Designing a minibinder for a Blastomonas marina sulfur transferase

How can a small helical protein hold on to a surface made largely of charged side chains and loop backbone, with only modest nonpolar patches? That is the problem posed by this site on the TIGR01244 family sulfur transferase from Blastomonas marina. Polar groups give up water when they are covered, so a binder must offer them new partners while also matching the shape of the surface.

Target sequence, possibly one domain of the protein: MSTFKPLSDTVFTSPQIDPSDLAEAKAQGITLVVNNRPDDEEAGQPAGAEIEAAARTLGLDYVAIPISGTFEAAKVDAMRDALAKNDGKTLAFCRTGTRSAHLWGLAEARDGSPLDAIKQAGADAGYDLSRLDALLAQL

Starting binder, 92 residues: NSASEEEARRLIERAVEEALEELGVEDEEDRRVLRRRMARRYKFLLWFYFKQAEKVARRGGGEEELFDEVYEAIYRALRAQLEHLRERRRRR

Predicted starting complex, target first:
């Protein structure tokens, strides 16, 4: 059972989830699941396809935006698109939630949100987003 | 939860409306979408408001300077979001 950490009123992160976590996600008002973890990073890792199937069975939307090394501009824009389309709450996950939090922070920054507010929201959720300045400069 | 939070809300809402006007957003559906995007960021904008209020007060500034700082941030955010909204529309 994963704890969903709030980055904002509408965006949450988690470490790796199982298909069985999605009923609780729905009960908490999640309408979109964003998978930021590439398949096959770790033995026993649930396949993204299994999580997608469980999400869709419950009526949740699902998108995979895998992050395996660098935060490419196209993936940041894909996250911006996913968040903009979702009228409900979003759950983004990877192995620990850290890549998801960084991708969210980059998306918020590209949407023009104040960087110090983004970093504080990250810190409140337990993520050190101090590297966002350098990451943004590389986009 | 206080008179300060309500004051922040009014200032933020005014800044959003003035920025939409300055950006020339005439379409009412676009205005509704953009208002909603900013509303979904309200807790975030509230934190920013109070940080700016603290900074402005420390340098002896007043409400006009505070409005200008908050307006700049809201204008920048709305401009980025308007550009994104228009870009997505062109891709469809």
């Amino acid at each position: 059972m994963s704890t969903f950490k709030p980055l904002s009123d509408t965006v949450f992160t988690s470490p790796q989830i199982d298909p069985s976590d999605l009923a609780e996600a729905k009960a908490q008002g999640i309408t979109l699941v964003v998978n930021n973890r590439p398949d096959d990073e770790e033995a026993g890792q649930p396949a993204g396809a299994e999580i997608e199937a469980a999400a869709r069975t419950l009526g949740l939307d699902y998108v995979a935006i895998p992050i395996s090394g660098t935060f490419e501009a196209a993936k940041v824009d894909a996250m911006r698109d996913a968040l903009a389309k979702n009228d409900g709450k979003t759950l983004a996950f990877c192995r620990t939630g850290t890549r998801s939090a960084h991708l969210w922070g980059l998306a918020e920054a590209r949407d023009g949100s104040p960087l110090d507010a983004i970093k504080q929201a990250g810190a409140d959720a337990g993520y050190d987003l101090s590297r966002l300045d350098a990451l943004l400069a590389q986009l | 939860n206080s008179a300060s939070e309500e004051e922040a809300r009014r200032l933020i809402e005014r800044a959003v409306e003035e920025a939409l006007e300055e950006l020339g957003v005439e379409d009412e559906e676009d205005r509704r979408v953009l208002r909603r995007r900013m509303a979904r960021r309200y807790k975030f904008l509230l934190w920013f408001y109070f940080k700016q209020a603290e900074k402005v007060a420390r340098r002896g500034g007043g409400e006009e300077e505070l409005f200008d700082e908050v307006y700049e941030a809201i204008y920048r955010a709305l401009r980025a979001q308007l550009e994104h909204l228009r870009e997505r529309r062109r891709r469809r």

Every structure and outcome here is computed rather than measured, with binding predicted from a model's assessment of the interface.

The binder meets the target mainly through its second and third helices. Each design is made from the best one so far, the incumbent, and compared with it. Substitutions are always in the binder.

Q: Binder F48 on helix 2 rests against target P114, while binder A73 on helix 3 only grazes target G112 and P114. What happens with F48H and A73Y together?

A: Predicted affinity falls sharply, and the starting design remains the incumbent. H48 keeps only a faint contact with target P114, Y73 lies against target S113 and P114, and binder K43 gains a salt bridge to target D9. A weaker nonpolar contact at 48 or too much bulk at 73 could be responsible, but this design cannot separate them.

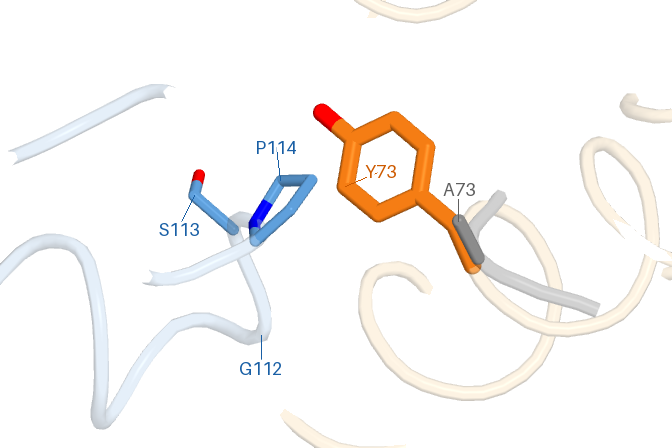
A73Y is shown near target G112, S113 and P114, with the old side chain gray, the new one orange and target residues blue. Dashes in these pictures mark polar contacts in a single prediction; the text goes by what most predictions agree on, which may be fewer bonds.

Q: Binder S4, on helix 1, has no lasting contact with the target. What does S4E do?

A: The design ranks about the same and is set aside. The glutamate finds no steady partner either, which probably explains the result. Elsewhere, binder R88 loses its salt bridge to target D81 without evident cost.

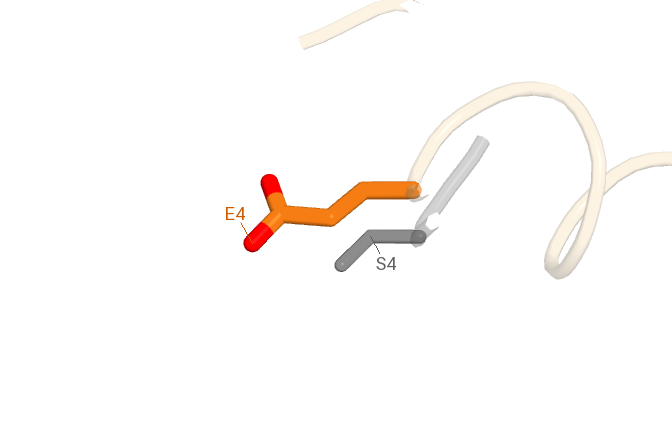
S4E is shown with no target residue near enough to draw.

Q: Binder A77, on helix 3, sits against target G112. How does A77M fare?

A: It is predicted to bind better and becomes the incumbent. Methionine keeps the contact with target G112 and extends to S113 and P114. Its long, flexible side chain probably follows the contour of this loop, covering surface that alanine cannot reach.

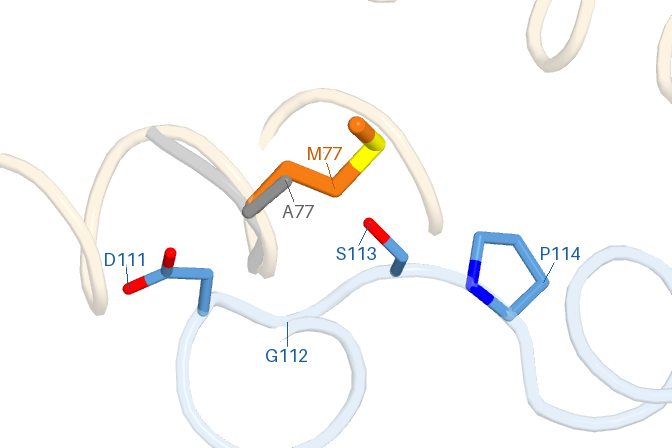
A77M is shown beside target D111, G112, S113 and P114.

Q: Binder Q81, on helix 3, leans on target D111. What follows from shortening it with Q81N?

A: Predicted affinity holds steady, so the glutamine stays. Asparagine still touches target D111 and adds a hydrogen bond to its backbone. That bond may do little more than replace one with water.

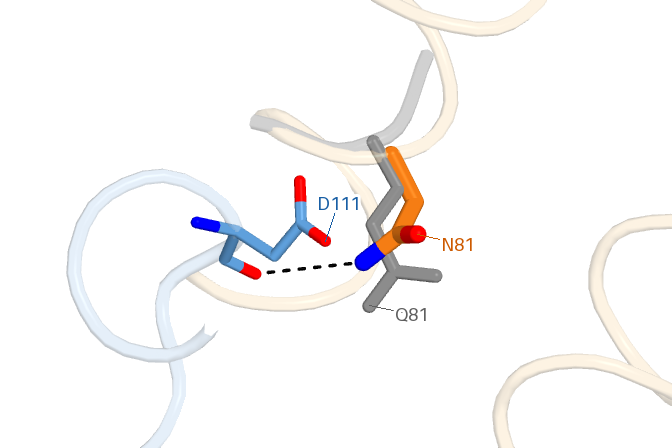
Q81N is shown next to target D111.

Q: Binder A73 lies at the edge of contact with target G112 and P114. What is the effect of A73H alone?

A: The design ranks far lower and is dropped. Histidine presses against target P114, while binder F44 loses contact with target I118. A bulky ring here may push the binder out of position, which would also fit the earlier design containing A73Y.

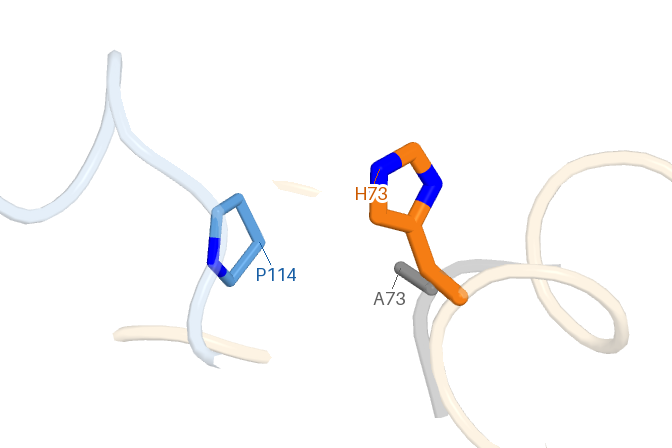
A73H is shown with target P114.

Q: Binder A80, on helix 3, touches target D111. How does the larger, nonpolar side chain of A80L compare?

A: It is expected neither to help nor to hurt, and is not kept. Leucine meets the same target residue, D111, and binder K43 loses a contact with target D9. Extra hydrocarbon probably has little to offer beside a charged aspartate.

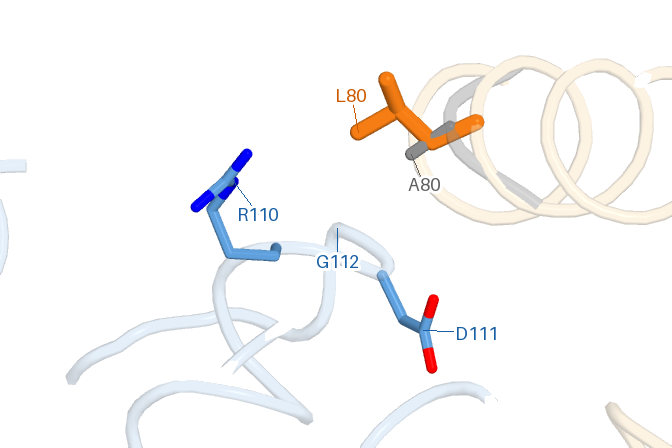
A80L is shown near target R110, D111 and G112.

Q: Binder F44, on helix 2, lies among target W104, E108, S113, A117, I118 and A121, and binder A80 touches target D111. What comes of pairing F44M with A80N?

A: Predicted affinity rises, and both substitutions join A77M in the incumbent. M44 has a smaller footprint, on target S113 and A117. N80 hydrogen bonds to the backbone of target R110 and touches D111 and G112, while binder K43 loses its contact with target D9. An amide may suit this polar spot better than alanine or leucine, and a flexible methionine may let the helices settle more easily, but neither substitution can be credited alone.

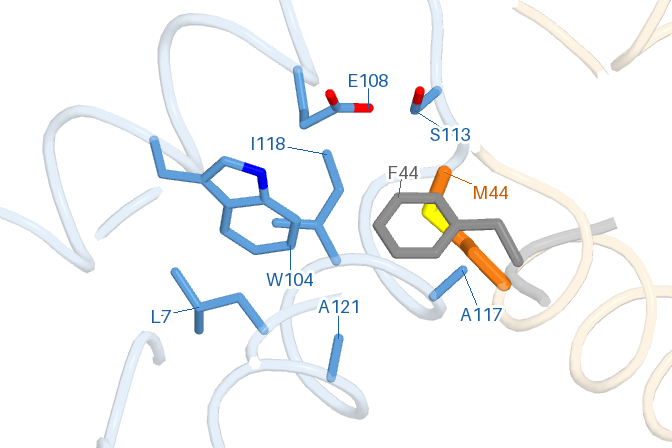
F44M is shown among target residues including W104, E108, S113, A117, I118 and A121.

Q: In this incumbent, binder A73 still just brushes target G112 and P114. What does A73P do?

A: The ranking hardly moves, and alanine is retained. The new proline rests on target P114, and binder N80 loses contact with target G112. Although proline often strains a helix, it is compact, which suggests that the trouble with histidine here is its size or shape.

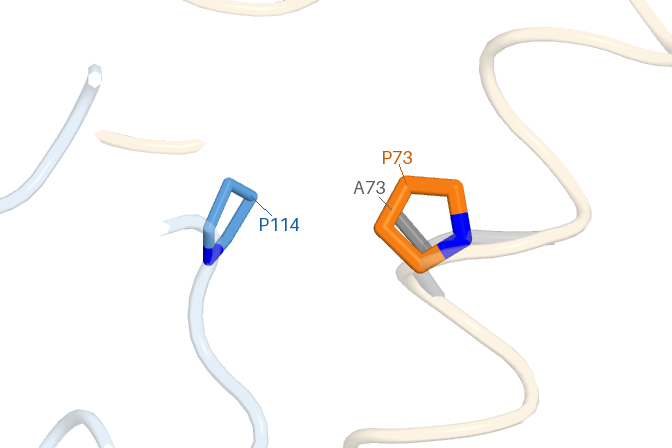
A73P is shown beside target P114.

Q: On helix 2, binder V33 has no steady target partner and binder F48 rests on target P114. How do V33T and F48Y perform together?

A: By the model, this design is about as likely to bind as the incumbent, which stays. T33 also lacks a steady partner, while Y48 keeps target P114 and reaches D116. Tyrosine probably preserves what the phenylalanine ring already supplies.

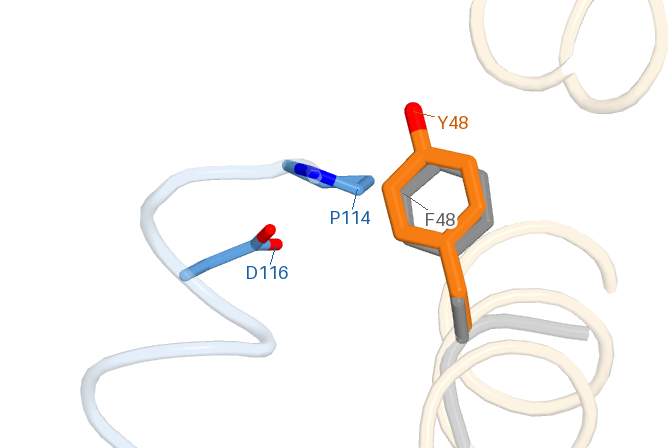
F48Y is shown with target P114 and D116.

Q: Binder E54, on helix 2, makes no persistent contact with the target. What is expected of E54G?

A: Predicted affinity is essentially unchanged, and the substitution is not carried forward. Glycine makes no steady contact either, so the interface probably has little at stake. Glycine does tend to destabilize helices, a cost that an interface prediction may miss.

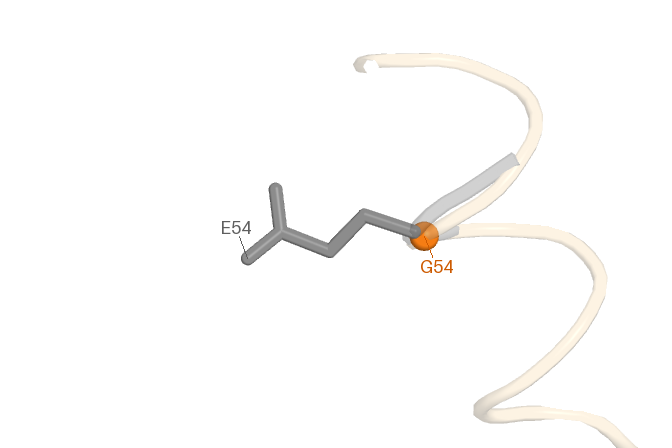
E54G is shown without target residues, as none is close enough.

Q: Binder Q81 touches target D111 and now has binder N80 as its neighbor. What does Q81N do in this setting?

A: It ranks level with the incumbent and is left out. Asparagine again hydrogen bonds to the backbone of target D111, but no longer nestles against that residue, and binder R41 gains a close contact with target E108. These small exchanges may cancel.

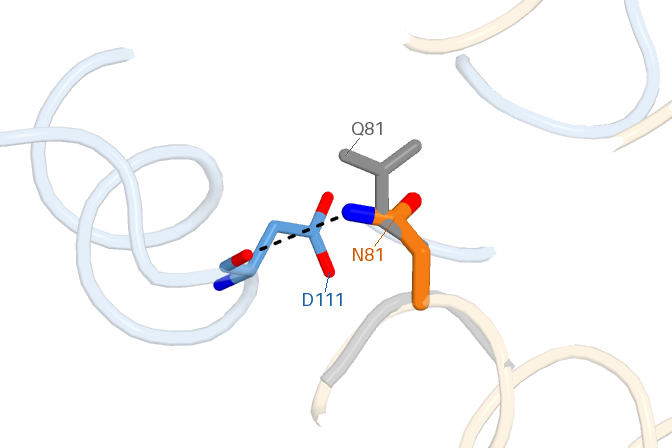
Q81N is shown facing target D111.

Q: Binder K43, on helix 2, skims target D9, and binder Q81 lies against target D111. What results from K43S with Q81N?

A: The design is predicted to bind about as well as before, and neither substitution is kept. S43 hydrogen bonds to target D9 through both side chain and backbone, and the backbone of binder Y42 bonds to it too. N81 bonds to the backbone of target D111. The cost of stripping water from these polar groups may offset the new bonds.

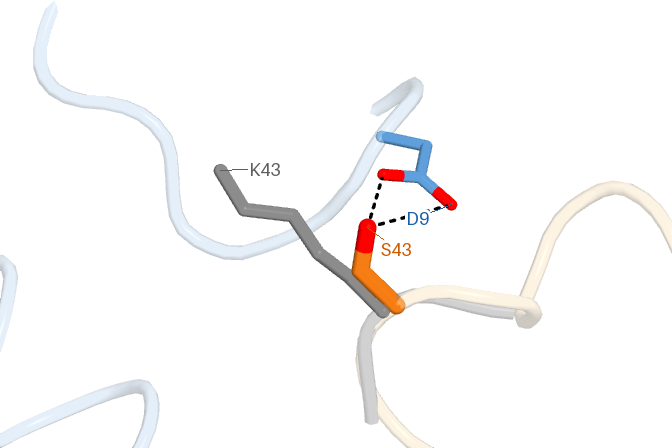
K43S is shown next to target D9.

Q: On helix 3, binder Q81 contacts target D111, whereas binder L85 has no regular contact. What about Q81N with L85V?

A: There is no clear shift in predicted affinity, so the incumbent stands. N81 touches target D111 and bonds to its backbone, V85 stays out of steady contact, and binder R41 gains a close contact with target E108. Either amide seems adequate at position 81.

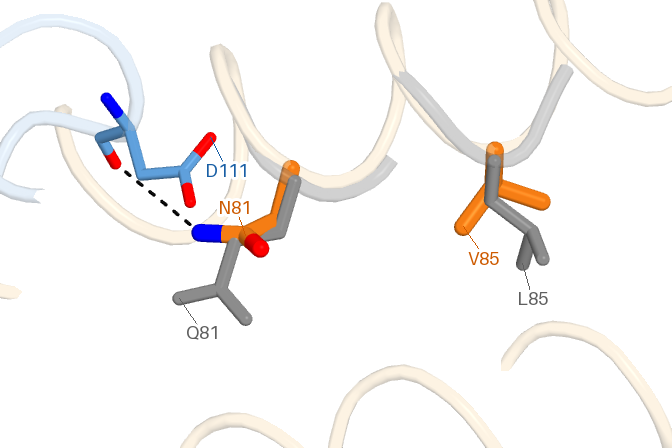
Q81N and L85V are shown with target D111.

Q: The ring of binder F48 lies on target P114. How does F48Y fare by itself?

A: It ranks about the same, and phenylalanine remains. Tyrosine contacts target P114 and D116, as it does when paired with V33T. Aromatic rings sit well against proline, and the added hydroxyl appears to contribute little.

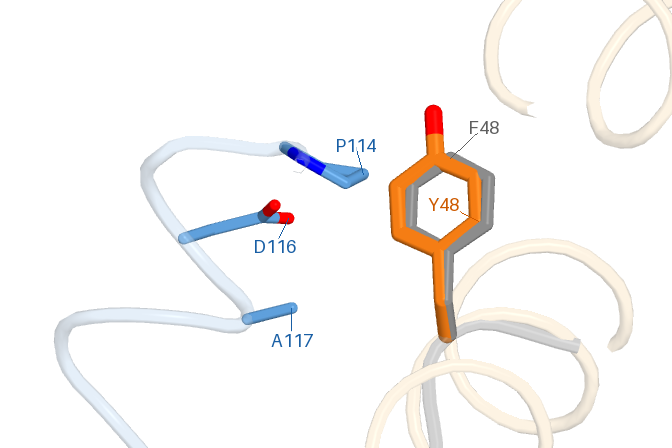
F48Y is shown near target P114, D116 and A117.

Q: Binder R76, on helix 3, touches target G112 and hydrogen bonds to its backbone. What does R76K change?

A: The model finds binding about equally likely, and arginine stays. Lysine keeps the contact with target G112 but loses the hydrogen bond, suggesting that this bond is dispensable.

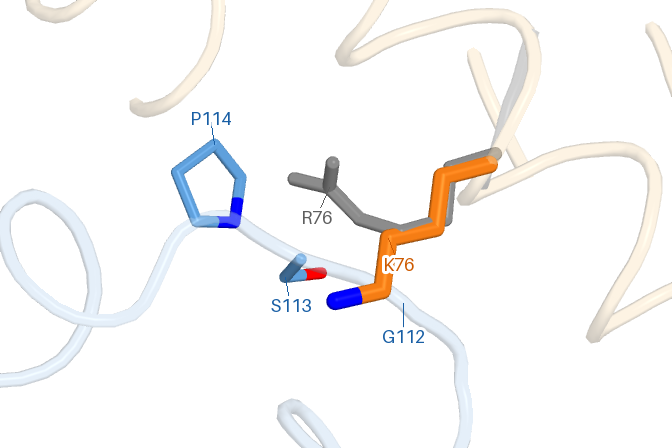
R76K is shown beside target G112, S113 and P114.

Q: Binder R40, on helix 2, touches target T10 and hydrogen bonds to the backbone of target N86, D87 and G88. Binder H84, on helix 3, lies against target R80 and hydrogen bonds to target D81. What happens with R40Y and H84D?

A: The pair is expected to hurt and is discarded. Y40 still touches target T10, but of the backbone bonds it keeps only that to target D87. Binder D84 scarcely reaches target R80 and A84. Binder R36 also loses its bond to the backbone of target D87, and binder R91 its salt bridge to target D81. Tyrosine cannot match arginine's spread of hydrogen bond donors, and aspartate may be repelled by target D81, so either or both could explain the decline.

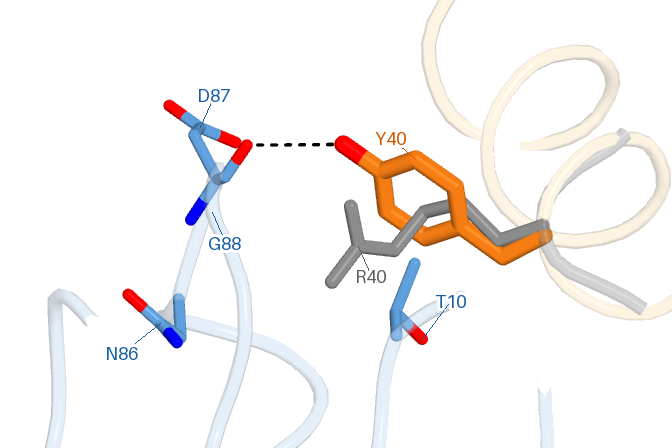
R40Y is shown with target T10, N86, D87 and G88.

The best design overall carries F44M, A77M and A80N. It ranks far higher than the start, and the model is confident of its interface.

Final binder: NSASEEEARRLIERAVEEALEELGVEDEEDRRVLRRRMARRYKMLLWFYFKQAEKVARRGGGEEELFDEVYEAIYRMLRNQLEHLRERRRRR

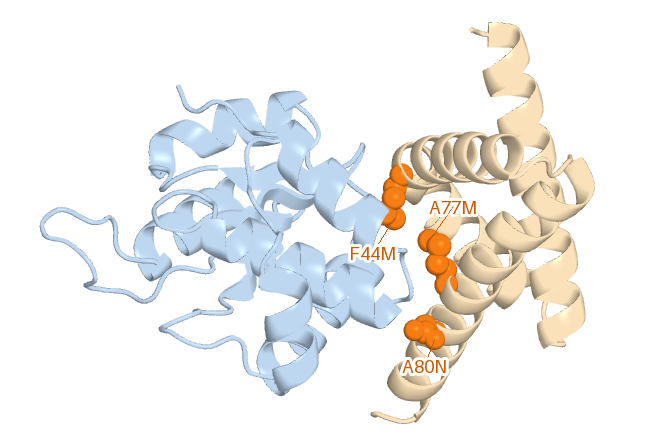
The whole final complex is shown with the target pale blue, the binder pale orange and side chains that differ from the start as orange spheres.

For this target, the predictions favor positive charges and hydrogen bond donors facing its acidic groups and loop backbone. Binder R36 and R40 engage the target loop from N86 to G88, binder R41 pairs with target E108 and D111, and binder H84, R88 and R91 gather around target D81. Most of these roles are read from the modelled structure and are not tested by substitution.

Along the target stretch from R110 to Q120, the predictions favor a flexible methionine at binder position 77 and, as a pair, methionine at 44 with asparagine at 80. Binder W47 covers target D116, A117 and Q120. Phenylalanine or tyrosine serves at binder position 48, arginine or lysine at 76, and either amide at 81.

The predictions argue for keeping binder position 73 compact and free of aromatic rings, and against combining tyrosine at 40 with aspartate at 84. They show no clear gain from the changes tried away from the interface, or from extra hydrogen bonds at binder positions 43 and 81.